# Reading a nanobody interface with a DUF6894 protein, mutation by mutation

The target, a DUF6894 domain-containing protein from Methylobacterium: MPRYFFDTNDGLDFRDHIGCEFRDQAALRRGALKAITGLLAAGSEKCDSYSVVLQVRDEQDETIFVIRSVCQIDIQDKF

The starting nanobody: QVQLQESGGGLVQPGGSLRLSCAASGSTSSIFVMGWYRQAPGKQRELVAAIYVFGLISYADSVKGRFTISRDNAKNTVYLQMNSLKPEDTAVYYCTALAKGGNAFYWGQGTQVTVSS

Predicted starting complex, target first:
Amino acid sequence: MPRYFFDTNDGLDFRDHIGCEFRDQAALRRGALKAITGLLAAGSEKCDSYSVVLQVRDEQDETIFVIRSVCQIDIQDKF
Amino acid sequence: QVQLQESGGGLVQPGGSLRLSCAASGSTSSIFVMGWYRQAPGKQRELVAAIYVFGLISYADSVKGRFTISRDNAKNTVYLQMNSLKPEDTAVYYCTALAKGGNAFYWGQGTQVTVSS
């Protein structure tokens, strides 16, 4: 199965040297969405604004796609 | 600085099971991947299993279906459940952690797993 690498940046770089195998493009997309969703949830627990970029590379070091995401929590003055 | 402490190694008969644990301490919020490598006598160190902070998992082909990696995020601890052990699994098993913001690989001291009748 093809192997893909999940680089991330949320202000700090992580370059993935391990990679995960995915059967097809649909499985890869689901895996990438799982990854970015988890990162947003974790990063947003103590920050009202959190951004993370996920870059997916193949074994030829070519970028397949990029997910850019942000979570912003706007707290109303009524608190 | 991340410190890794392995436990759970030992001697087991073929077909047996062992569970390895690795607790991470120190600057653990930067850890993105934790996992296990192994090195048998006379061989190069090889990846066994890795788990990403976001839950994706990678296994070496030689252990697929027999080994299971899992993570307790609250404890910054990873586990390697090793079932259906074979003599070929005999090696020193090293916990490792990869952190964001650089090229930092962190390694434990290793725990011996011996599969012999």

The site combined target loops (R3, D10, L12–F14 and D16–F22), strand residues (F6, T8, Y50) and helical residues (G31, K34, A35, L39). Nanobody residues are numbered sequentially, and each mutant was compared with the parent sequence, meaning the best design up to that point. All structures and outcomes here were computed, and none was confirmed by experiment.

## 1. K100I

Versus the parent sequence, K100I was predicted to bind far worse. In CDR3, lysine had formed a salt bridge with target D10 while resting against L12 and F14. Isoleucine touched only target L39, apparently a poor trade for the charge pair.

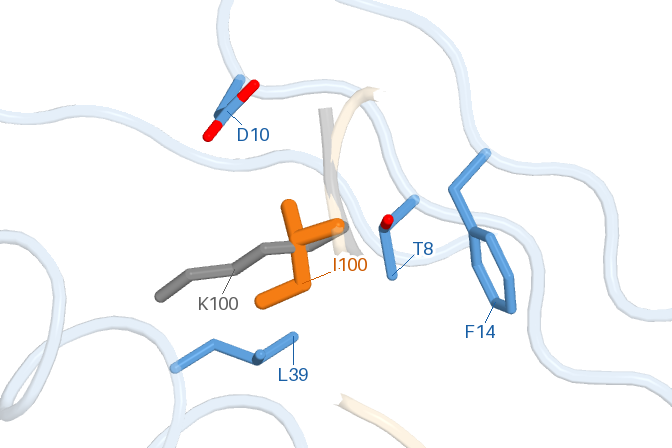
K100I near target D10, F14 and L39, with the old binder overlaid on the new pose (old side chain gray, new orange, target blue). Dashes in these pictures mark polar contacts in a single prediction; the discussion ignores those that don't recur across predictions.

## 2. F32M + F54I + G102N

The predicted outcome of F32M + F54I + G102N was essentially no change. CDR1's M32 kept target F14 but lost T8 and L39, CDR2's I54 lost target F6, and CDR3's N102 made no lasting contact. New packing by nanobody S58, L98 and N103 may have compensated.

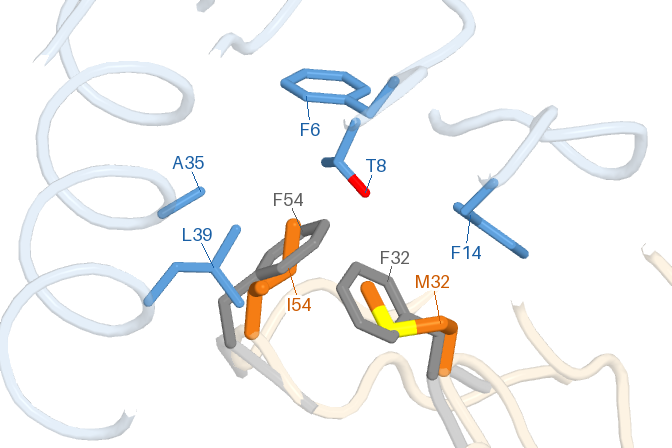
F54I and F32M beside target F6, T8, F14, A35 and L39.

## 3. F32D + Y52N + G55E

For predicted binding, F32D + Y52N + G55E was highly detrimental. No reliable complex emerged. Aspartate plausibly suited the greasy patch at target F14 and L39 poorly, but the two CDR2 mutations could equally have been responsible.

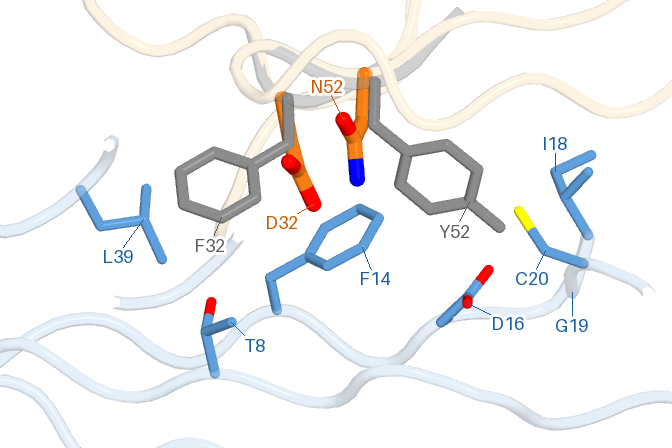
Y52N and F32D overlaid on the parent's pose, near target F14, D16, C20 and L39.

## 4. Y52Q

Y52Q was expected to bind much more weakly than the parent. This CDR2 tyrosine had hydrogen-bonded to target D16 and the G19 backbone while packing against D16 and C20. Glutamine kept only the D16 hydrogen bond, and neighboring nanobody F54 and L56 each lost a contact. The ring seemed to matter along with its polar tip.

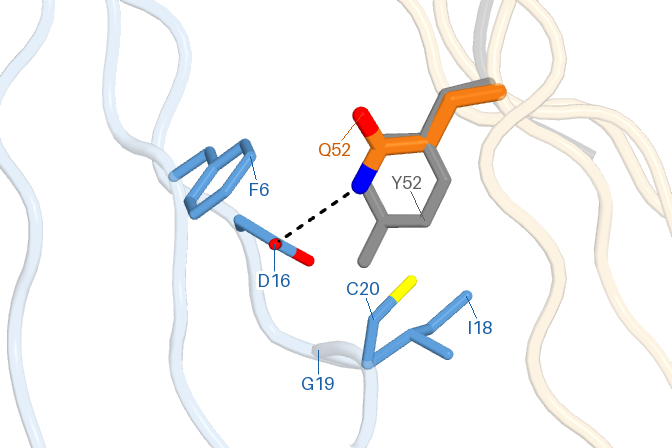
Y52Q among target D16, I18, G19 and C20.

## 5. G101E

The modelled result of G101E was a loss. CDR3's glycine had made a backbone-to-backbone hydrogen bond with target D13, whereas glutamate found no stable partner. Nanobody N103 picked up the D13 backbone, but V33 and K100 lost packing. Glycine's flexibility probably let the loop approach closely.

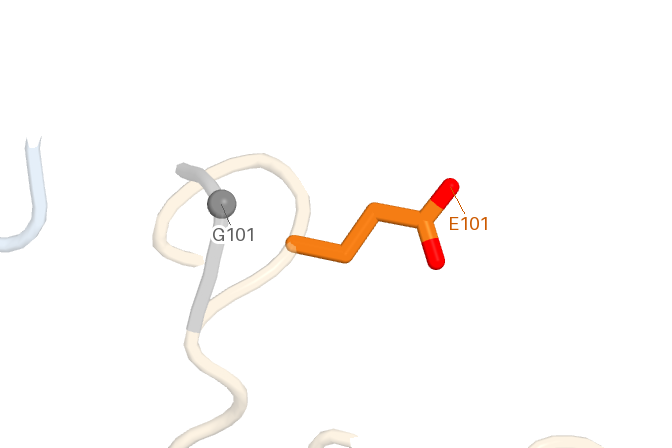
G101E with the old binder overlaid on the new pose and no target residue near enough to draw.

## 6. F32I + Y52N + F54R

F32I + Y52N + F54R proved very harmful to computed binding, and its placement on the target was uncertain. It removed three aromatic rings from CDR1 and CDR2, including the one against target F6, A35 and L39, so no single mutation could be blamed.

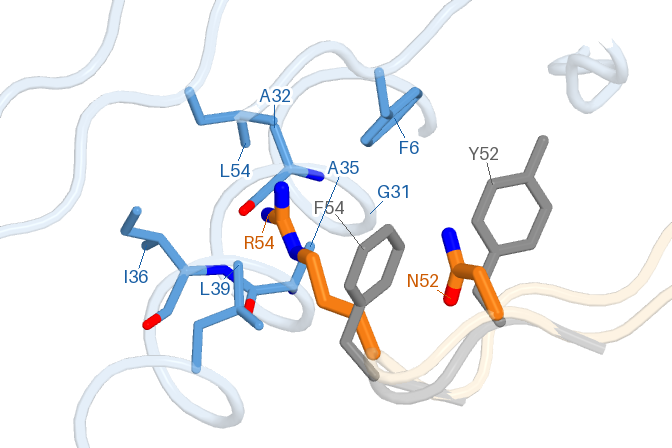
F54R and Y52N overlaid on the parent's pose, near target F6, A35 and L39.

## 7. V33S + Y52R + A99F

Against the parent, V33S + Y52R + A99F was predicted to bind far worse, with no convincing docked structure. CDR1's valine had lain against target F14 and I18, while CDR3's alanine only grazed F14. Losing nanobody Y52 could have been enough, given mutant 4.

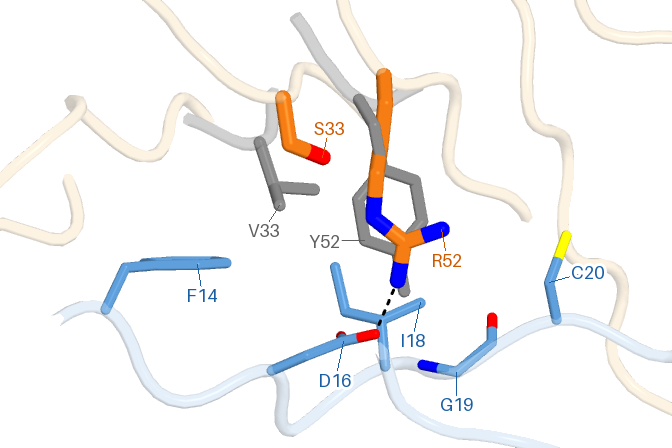
Y52R and V33S near target F14, D16, I18 and C20.

## 8. V53K + S58G + G101P

The outcome of V53K + S58G + G101P was a large predicted loss, leaving the binding mode unresolved. CDR2's V53 had hardly met the target. The other mutations were likelier causes, removing the hydroxyl that bonded to target R3 and stiffening CDR3 beside target D13.

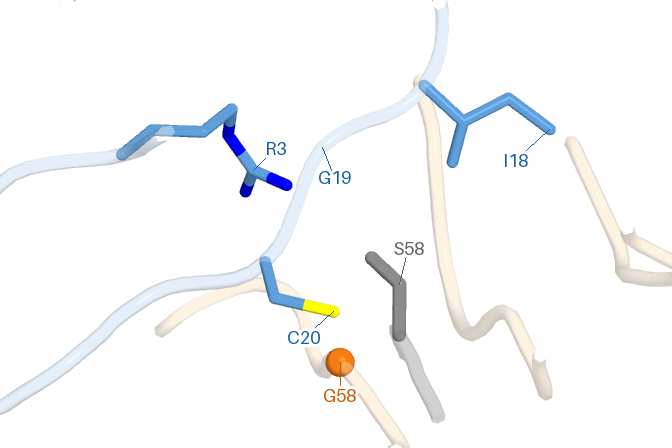
S58G near target R3, G19 and C20.

## 9. S58T

For modelled binding, S58T was about neutral. This CDR2 serine had hydrogen-bonded to target R3 and the G19 backbone. Threonine, with its extra methyl group, kept the R3 bond and exchanged the other for packing on C20. The parent stayed.

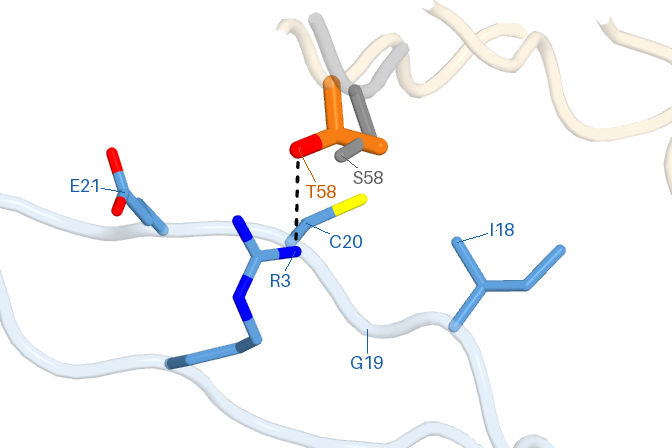
S58T beside target R3, G19 and C20.

## 10. K100W

Compared with the parent, K100W was expected to bind far worse. Tryptophan lay against target F14 and L39 but gave up the D10 salt bridge, and nanobody G101 lost its bond to target D13. As with isoleucine, hydrophobic contact apparently could not replace the charge.

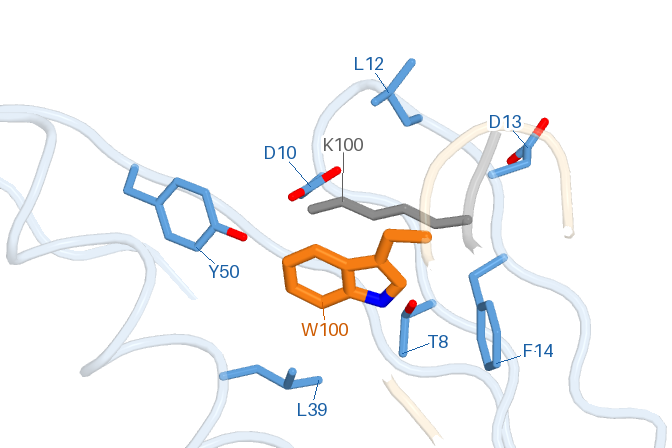
K100W among target D10, D13, F14 and L39.

## 11. S58N

The computed effect of S58N was a loss. Asparagine kept the bond to the target's G19 backbone and gained C20 packing, but let go of R3. Beside the threonine result, this suggested that R3 was the more valuable partner.

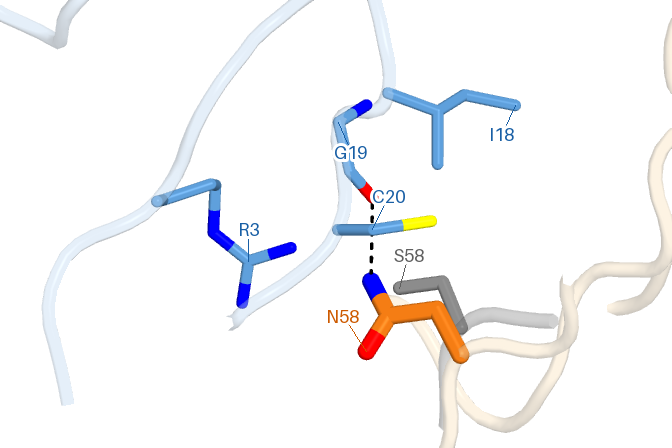
S58N near target R3, G19 and C20.

## 12. Y52T + L56V + G101A

For predicted binding, Y52T + L56V + G101A was severely detrimental, yielding no trustworthy complex. It shortened the CDR2 leucine that had reached target F6, C20 and F22, and altered two positions already shown to be sensitive. The leucine's own contribution remained unknown.

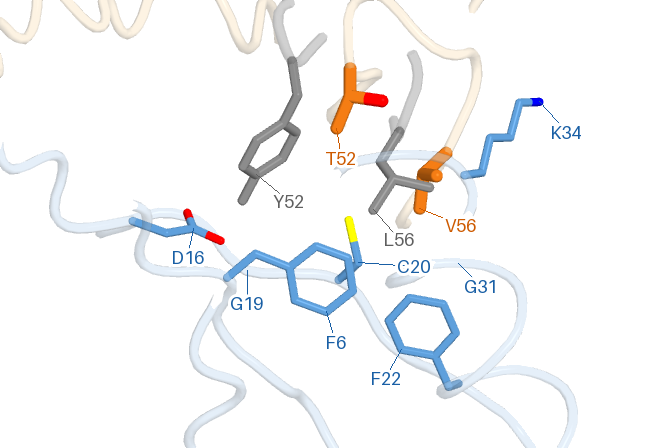
L56V and Y52T near target F6, D16, C20 and F22.

## 13. S58Q

S58Q was predicted to bind about as well as the parent, which was retained. Glutamine lost both of serine's hydrogen bonds but stretched across target R3, C20 and E21 and bonded to the E21 backbone. Staying in touch with R3, even through packing, may have set it apart from asparagine.

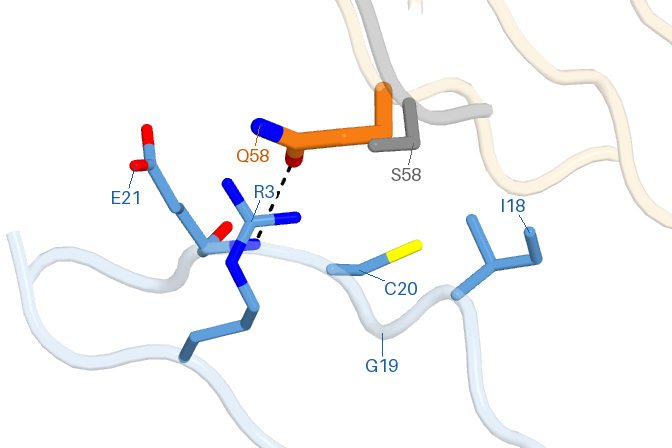
S58Q alongside target R3, C20 and E21.

## 14. F54Y + S58T + N103E

The predicted outcome of F54Y + S58T + N103E was an improvement, and this mutant became the parent. CDR2's Y54 kept its ring against target F6, A35 and L39, T58 behaved as before, and CDR3's E103 had no persistent contact. Elsewhere, nanobody L98 and F105 gained packing on target H17, F105 also reached target I18, and nanobody F32 lost target T8.

A closer CDR3 fit may explain the gain. S58T alone had been neutral, and neither of the other mutations was tested separately.

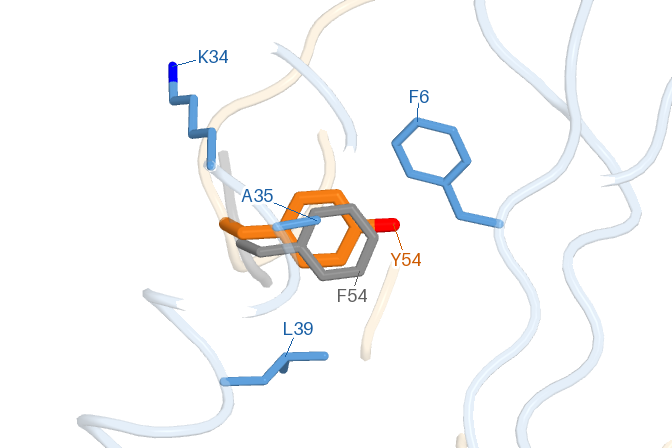
F54Y against target F6, K34, A35 and L39.

## 15. F32M

For computed binding, F32M was beneficial and was carried forward. CDR1's methionine retained target F14 and L39 and restored packing on T8, although nanobody V33 and K100 slipped off target F14. A flexible hydrophobic chain perhaps fitted better than a rigid ring. In mutant 2, with different neighbors, the same methionine had reached only F14.

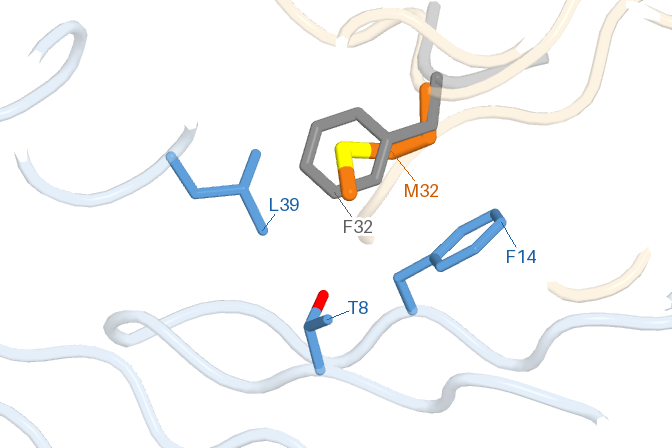
F32M beside target T8, F14 and L39.

## 16. A99K

Versus the new parent, A99K was expected to bind about equally well and was not kept. Alanine and lysine alike only brushed target F14, suggesting that this CDR3 side chain had little role in the interface.

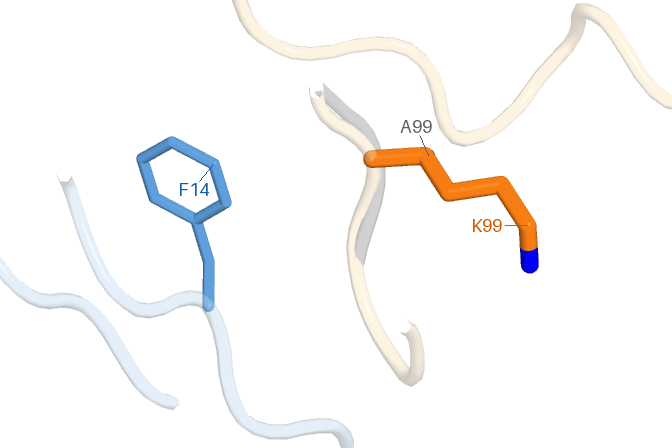
A99K near target F14.

## 17. M32W

The modelled outcome of M32W was a loss. Tryptophan hydrogen-bonded to target T8 and still covered F14 and L39. Nanobody V33 regained target F14, but L56 lost target G31 and L98 lost target I18. The bulky ring may have nudged the surrounding interface out of position.

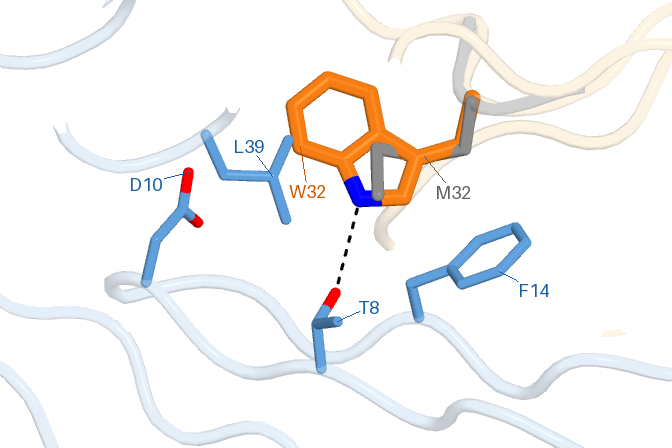
M32W among target T8, D10, F14 and L39.

## 18. Y52K + Y54D + E103L

Y52K + Y54D + E103L was strongly detrimental to predicted binding, with no dependable orientation on the target. Both CDR2 rings became charged residues, probably a poor match for the surfaces they had covered. Nanobody E103 by now bonded to target H17 through its backbone, but the effect of replacing it could not be separated.

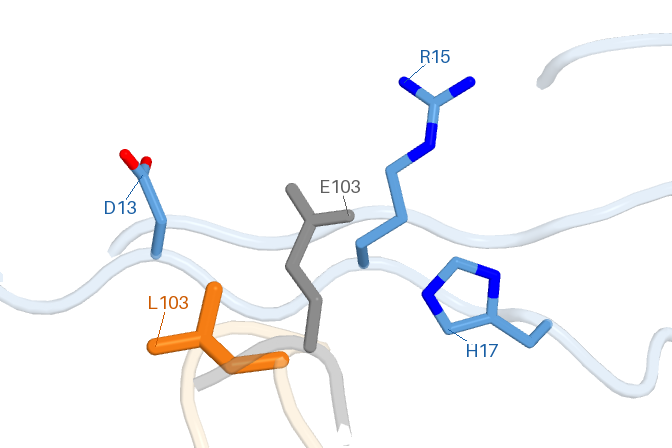
E103L overlaid on the parent's pose, near target D13, R15 and H17.

## 19. V33I + L98A + A99L

Relative to the parent, V33I + L98A + A99L was predicted to bind about the same and was not adopted. CDR1's larger I33 added target F14 to its I18 contact. In CDR3, A98 kept target F14 but surrendered H17 and I18, while L99 remained peripheral. The gains and losses may have cancelled.

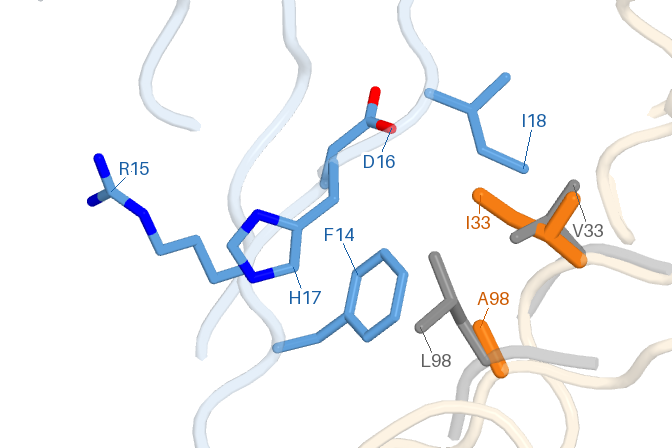
L98A and V33I beside target F14, H17 and I18.

## What this target wants

The best design was mutant 15, carrying F32M + F54Y + S58T + N103E. It had a confidently modelled interface and was predicted to bind far better than the starting nanobody.

Its sequence: QVQLQESGGGLVQPGGSLRLSCAASGSTSSIMVMGWYRQAPGKQRELVAAIYVYGLITYADSVKGRFTISRDNAKNTVYLQMNSLKPEDTAVYYCTALAKGGEAFYWGQGTQVTVSS

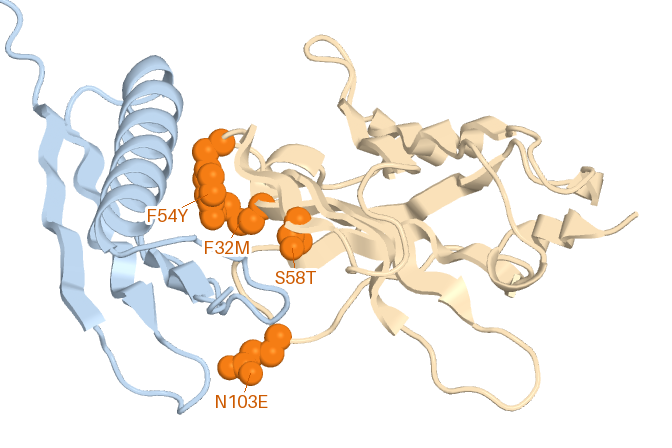
The final complex, with the target pale blue, the nanobody pale orange and side chains changed from the start shown as orange spheres.

The predictions favored three nanobody anchors: Y52 against target D16, G19 and C20, K100 paired with target D10, and G101 beside the target's D13 backbone. Position 58 did best with serine, threonine or glutamine, all of which reached target R3.

Around these, the models favored methionine at nanobody position 32 for target T8, F14 and L39, and tyrosine at 54 against target F6, A35 and L39, though isoleucine was tolerated there in combination. Nanobody V33, L56, L98 and F105 supplied further packing, while position 99 appeared permissive.

The predictions argued against hydrophobic replacements for nanobody K100, glutamate at 101, asparagine at 58 and tryptophan at 32. Above all, they favored keeping Y52: every mutant that replaced it was predicted to bind far worse.